Q: What surface does this 91-residue minibinder cover on the PTS sugar transporter subunit IIB from Nocardiopsis rhodophaea?

Target: MKILAVCGMGIGTSVILTTNISKAVHDLGLDAEIEVADIWTADGAAADADVVMTSGELAAELGDMGVPVTVIDDFLDPEEVRARLAAVTGH

Starting binder: SAKELLREIYDAIEEALDDVNSPEALDRLLEVLRDVIEELEEDPEDEDIEYYVELFKNMLDFLEEKWNRMSDEDRAETLEDFLEVIERMIN

Modelled complex:
């Protein structure tokens, strides 16, 4: 599966979020690829994605992307990221 | 201890944040990251240690690849994000 992480400002936040998603993928036993996009590129990248992970603010700005969207309240919390990924994937 | 190693990285990030154009402060941060990664890898069986190593490797790779092309503002935001995640791990 392909997971699209949509990050806004803060290039350092994308490093942390993708690390937390990678850990969640491993902990849940998923076979997944992780791609990062910003708000300008997210629509194009979402065409090939199975799930989008982003903030509530960015989810509202992006609107309906044609794929399931999971909102992460705290990108820096690996346990939230794992719980949200588990919920959206049915694990 | 892992918390002492986390504090070393935290302090190096604070020094770099004091002046994002200091090549000496960046060099110290990169060296501290490399040293801490090496020391943590000597005992990789702890799940928390594996997460720390992956995170710090991703930070190191990001800084080595992207730092020279980043604006002062992006550098500060990146270091602030890194500082916050490490602070949570210490406290």
């Amino acid at each position: 599966m392909k997971i699209l992480a949509v990050c806004g400002m803060g290039i350092g936040t994308s490093v942390i979020l993708t690390t937390n998603i990678s850990k969640a993928v491993h902990d849940l036993g998923l076979d997944a690829e992780i791609e990062v996009a910003d708000i300008w590129t997210a629509d194009g990248a979402a065409a090939d994605a199975d799930v989008v992970m982003t903030s509530g603010e960015l989810a509202a700005e992006l609107g309906d992307m044609g794929v399931p969207v999971t909102v992460i309240d705290d990108f820096l919390d690996p346990e939230e990221v794992r719980a949200r990924l588990a919920a959206v994937t049915g694990h | 201890s892992a918390k002492e190693l986390l504090r070393e990285i935290y302090d190096a990030i604070e020094e770099a944040l004091d002046d994002v154009n200091s090549p000496e402060a960046l060099d110290r941060l990169l060296e501290v990251l490399r040293d801490v990664i090496e020391e943590l890898e000597e005992d990789p069986e702890d799940e928390d240690i594996e997460y720390y190593v992956e995170l710090f490797k991703n930070m190191l790779d990001f800084l080595e690849e992207k730092w020279n092309r980043m604006s002062d503002e992006d550098r500060a935001e990146t270091l602030e994000d890194f500082l916050e995640v490490i602070e949570r791990m210490i406290n």

A: Its helices 3 and 4 lie over the target's M9–G10 loop, the helical stretch from I11 to D27, and a patch from D74 to P78. All structures and binding effects here are computed, not measured. Each variant is compared with the template, the best design so far. Substitutions are always in the binder.

Q: M59 in helix 3 grazes the target's V15, and E77 in helix 4 grazes its M9 and G10. Is M59I/E77S a predicted upgrade?

A: No, more of a sidegrade, so the template stays. I59 still grazes V15 and S77 has no steady contact, suggesting that neither original side chain contributes much.

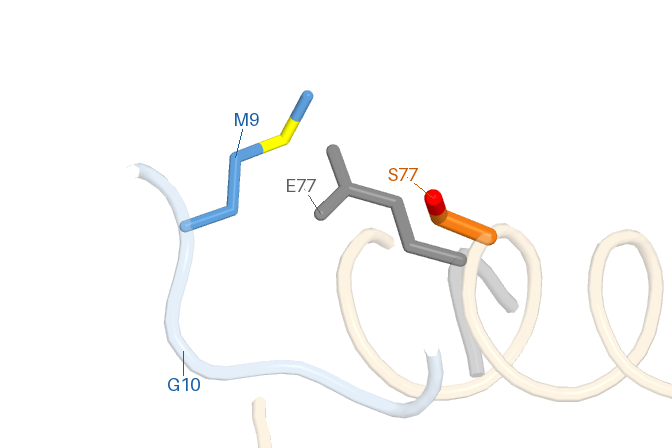
E77S near the target's M9 and G10, with the old side chain gray, the new one orange and target residues blue. These views use one predicted model apiece and draw its polar contacts as dashes; the text goes by what most predictions agree on, which may be fewer bonds.

Q: L55 rests on the target's I16 and T19, F62 on I11 and V15, and T78 hydrogen-bonds to G12's backbone. Should L55F/F62L/T78V bind worse than the template?

A: Yes, it is predicted to be worse. F55 and L62 keep the same partners, while V78 lies against the target's I11. Valine has no hydroxyl to bond to the backbone, which may explain some of the loss.

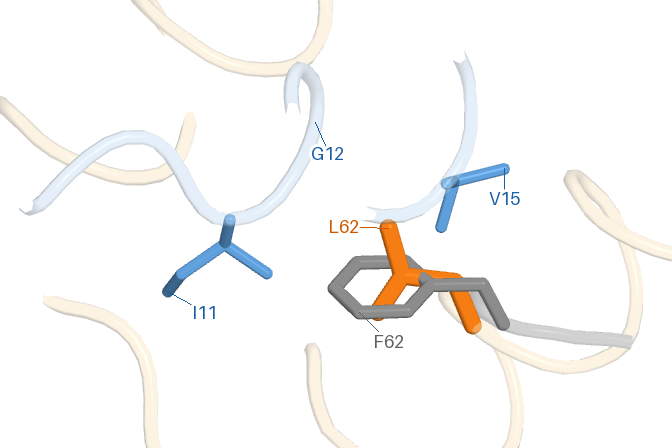
F62L beside the target's I11, G12 and V15.

Q: E47 forms a salt bridge with the target's K23, and E54 touches T19 and hydrogen-bonds to S22. Is E47T/E54A/L55E worth synthesizing for tighter binding?

A: No, predicted binding is far worse, with no reliable placement on the target. Putting a charge where leucine covers the target's I16 is a plausible cause, though polar contacts are removed too.

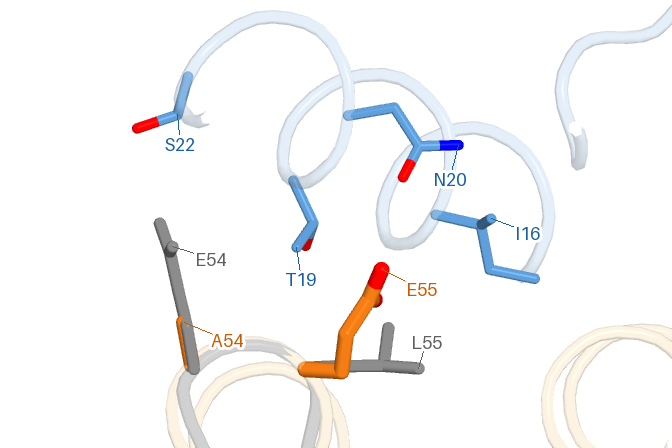
L55E and E54A laid onto the earlier pose, near the target's I16, T19, N20 and S22.

Q: The binder's D74, in helix 4, touches the target's I11. Is E54N/D74W predicted to be the better binder?

A: No, it is predicted worse. W74 reaches the target's M9 as well as I11, but N54 only skims T19 and lacks the bond to S22. The added nonpolar contact apparently does not pay for the other changes.

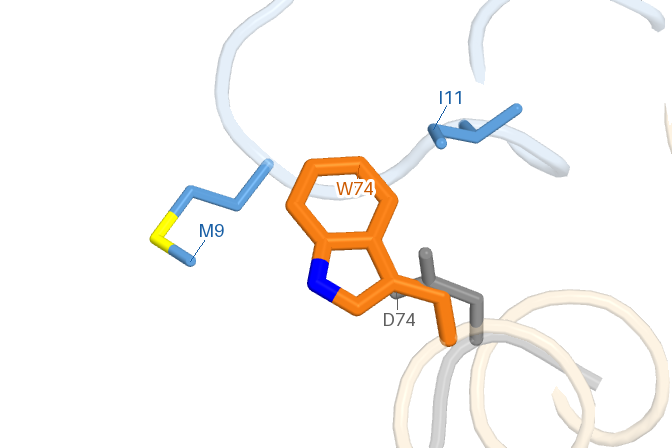
D74W against the target's M9 and I11.

Q: Neither D46, in a loop, nor E65, in helix 3, steadily touches the target. Should I prioritize D46S/E65R?

A: There is no particular reason to, as predicted binding is unchanged. The new residues also stay clear of the target, probably why the charge changes matter so little.

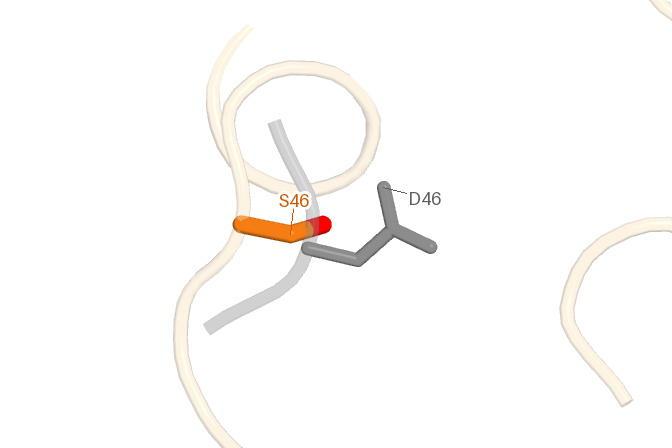
D46S, with no target residue close enough to draw.

Q: The binder's L55 and D74 sit against the target's I16 and I11, respectively. Would you expect L55K/D74E to loosen its hold?

A: Yes, the predicted hold loosens greatly, and the complex has no dependable pose. D74E conserves charge, so the likelier culprit is a charged lysine on that nonpolar patch.

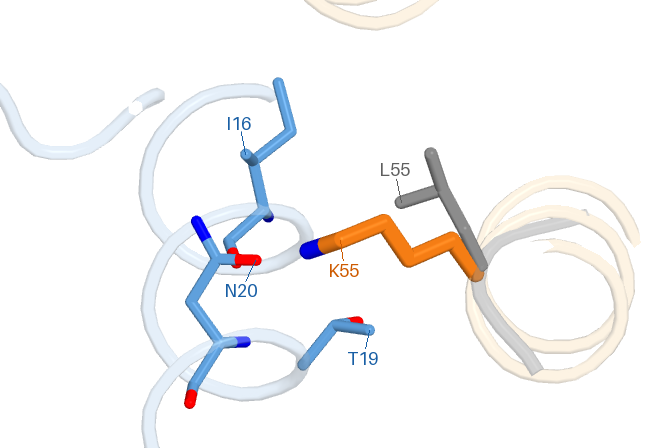
L55K laid onto the earlier pose, near the target's I16, T19 and N20.

Q: F62 covers the target's I11 and V15, K66 in helix 3 has no steady contact, and E77 grazes M9 and G10. Is F62G/K66D/E77S an upgrade?

A: Yes, a predicted upgrade, and it becomes the template. G62 hardly reaches the target's I11, D66 now touches it, and S77 skims M9. The binder's T78 now bonds to I11's backbone and its D74 shifts to G10, though D81 loses a hydrogen bond to T13. Removing the ring may let I11 settle differently, but no substitution can be credited alone.

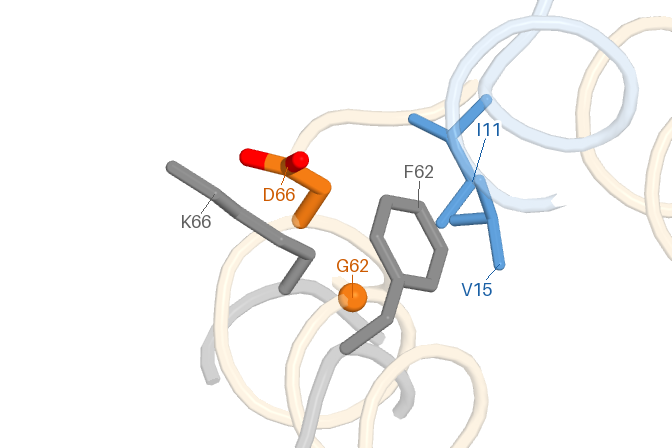
F62G and K66D near the target's I11 and V15.

Q: N58 hydrogen-bonds to the target's T19, which L55 also covers. R88 forms a salt bridge with the target's D74 and leans on L76. Should L55F/N58R/R88Y bind worse than the new template?

A: Yes, far worse in the prediction. F55 adds the target's V15, R58 touches T18 and T19 without the hydrogen bond, and Y88 only brushes L76 and P78. Extra bulk seems a poor exchange for those polar bonds.

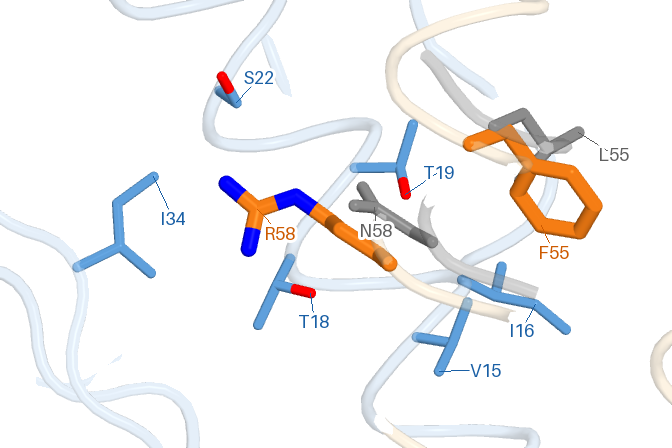
L55F and N58R near the target's V15, I16, T18 and T19.

Q: M70, in a loop, rests on the target's I11, and R88 pairs with the target's D74. Is M70R/R88A worth making for tighter binding?

A: No, it is predicted to bind far worse. R70 still touches I11, but A88 makes no steady contact, and the binder's L55, D66 and D74 each lose a partner. Both the missing salt bridge and a new charge beside isoleucine could contribute.

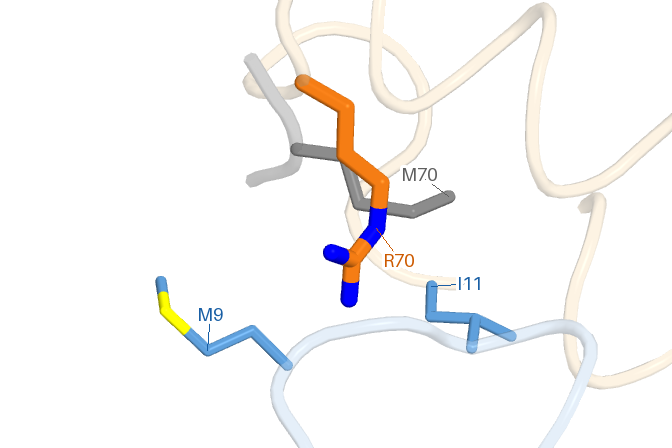
M70R beside the target's M9 and I11.

Q: Starting again from E54 at the target's T19 and S22, and R88 at its D74 and L76, is E54D/R88I predicted to be better?

A: No, predicted worse. D54 scarcely reaches T19, and the binder's F82 loses the target's I16. I88 keeps L76 but cannot form a salt bridge, which suggests that nonpolar contact alone is not enough there.

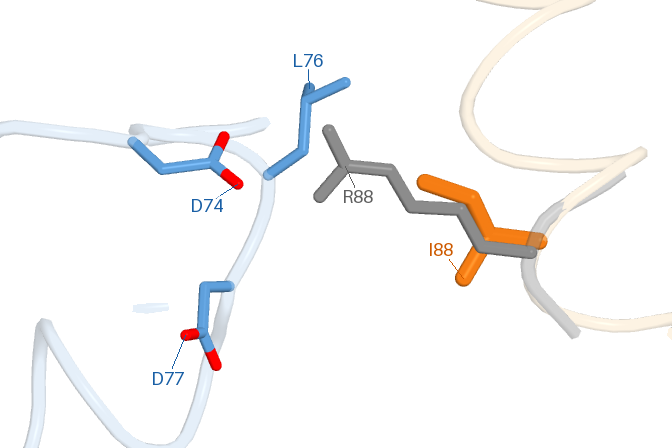
R88I near the target's D74, L76 and D77.

Q: E47 now lies near the target's like-charged D27, while L55 spans I16 and T19. Should I prioritize E47S/L55I?

A: No, predicted binding falls. S47 has no steady contact, and both I55 and the binder's F82 lose the target's I16. Leucine's shape may matter as well as its hydrophobicity, since isoleucine branches closer to the backbone.

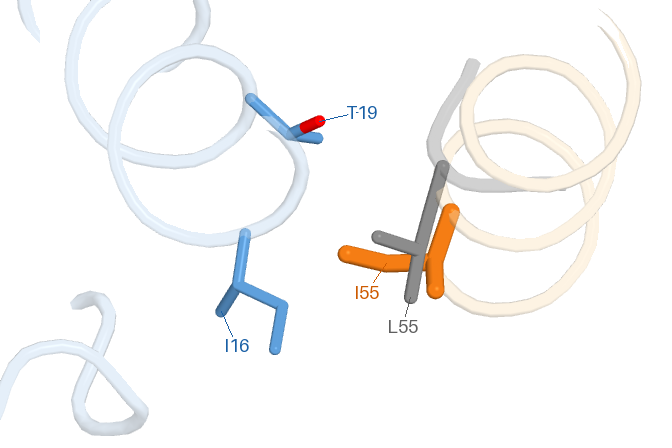
L55I beside the target's I16 and T19.

Q: N58 bonds to the target's T19, and R88 to the target's D74. Would you expect N58Q/R88N to loosen the hold?

A: Yes, sharply, and the prediction finds no convincing pose. Asparagine lacks arginine's charge and reach, and glutamine may be too long for the T19 bond, though the effects cannot be separated.

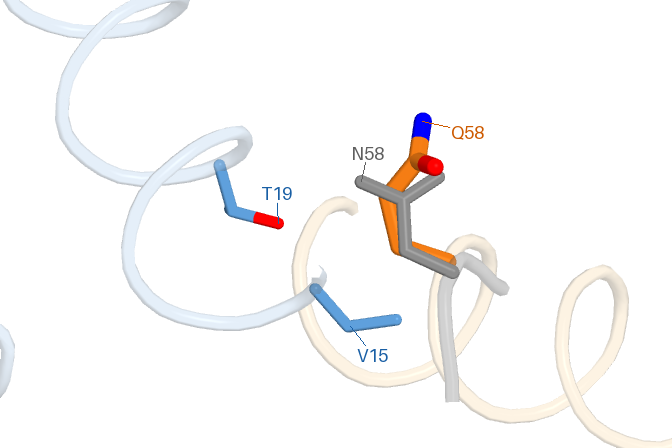
N58Q near the target's V15 and T19.

Q: T78 bonds to the backbone of the target's I11, and both it and D81 sit against G12. Is T78K/D81Y an upgrade?

A: No, a large predicted downgrade, with no trustworthy pose. Glycine lets helix 4 approach closely, so these bigger side chains probably lack room.

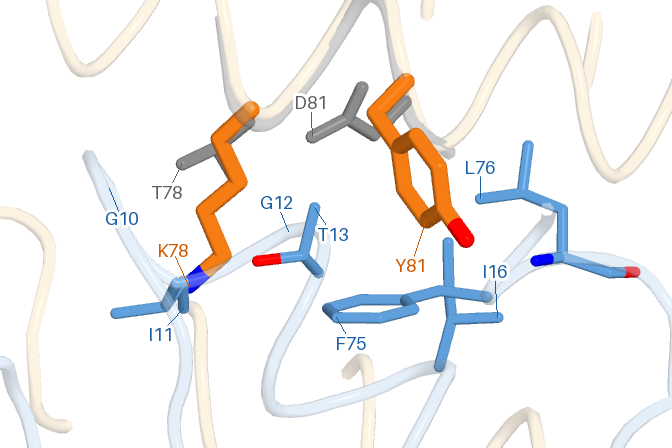
T78K and D81Y laid onto the earlier pose, near the target's I11, G12 and T13.

Q: L6, in helix 1, has no steady target contact, and the binder's D74 touches the target's G10. Should L6Y/D74E bind worse than the template?

A: No, it is predicted to bind better and becomes the template. The longer E74 reaches the target's M9 as well as G10, a plausible gain, although Y6 could act indirectly without touching the target. This also points toward lysine as the trouble in L55K/D74E.

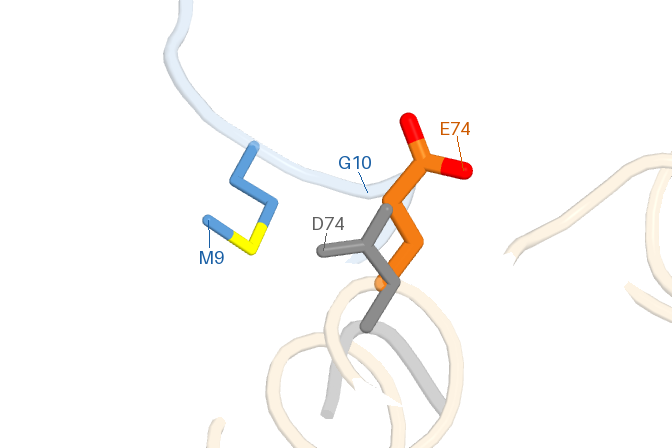
D74E against the target's M9 and G10.

Q: E8, E50 and E80, in helices 1, 3 and 4, make no steady target contact. Is E8R/E50D/E80R worth synthesizing?

A: Probably not, as predicted binding looks unchanged. The replacements also stay off the target, which presumably explains why even charge reversals are tolerated.

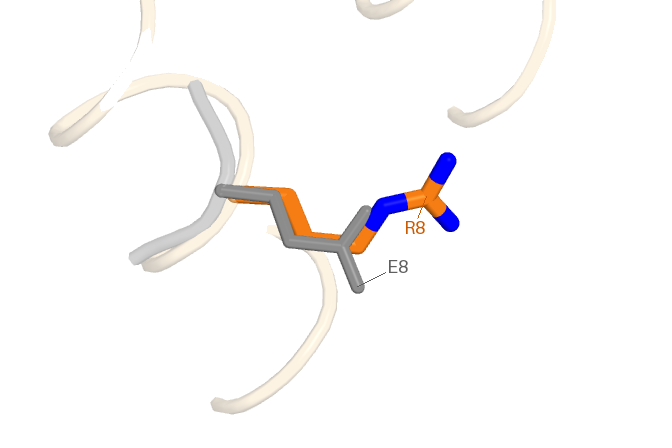
E8R, with no target residue close enough to draw.

Q: E54 now only skims the target's T19, while T78 bonds to I11's backbone and touches G12. Is E54L/T78S predicted to be the better binder?

A: No, predicted comparable, so the template stays. L54 rests on T19, and S78 bonds to the backbone of both I11 and G12. Serine likely works because it is small and keeps the hydroxyl, but the added contacts bring no clear gain.

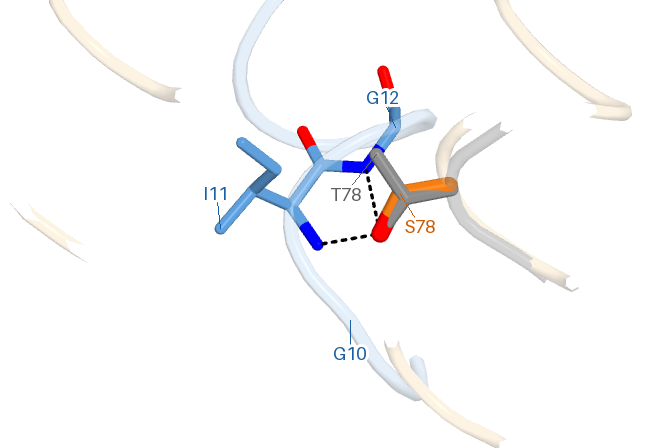
T78S beside the target's G10, I11 and G12.

Q: Which design comes out best overall?

A: The one carrying L6Y/F62G/K66D/D74E/E77S, which has a confidently modelled interface and is predicted to bind better than the start.

Final binder: SAKELYREIYDAIEEALDDVNSPEALDRLLEVLRDVIEELEEDPEDEDIEYYVELFKNMLDGLEEDWNRMSDEERASTLEDFLEVIERMIN

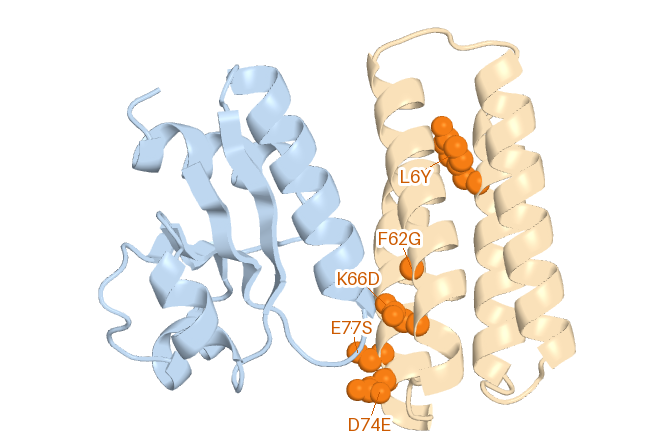
The final complex, with the target pale blue, the binder pale orange and side chains that differ from the start as orange spheres.

Q: What does this target want from a binder?

A: The predictions favor leucine at binder position 55, over the target's I16 and T19, and arginine at 88, paired with the target's D74. Every variant replacing either fares worse, though always alongside other substitutions. They also favor asparagine at 58 to bond with T19, and a small hydroxyl side chain at 78 for the I11–G12 backbone.

The binder's Y51, F82 and V85 supply further packing, but are untested. Around the target's M9 to I11, the favored combination is G62, D66, M70 and E74. Charge changes away from the interface make little predicted difference. Avoid a charge at 55, losing the salt bridge at 88, and bulky side chains at 78 and 81 against the target's G12.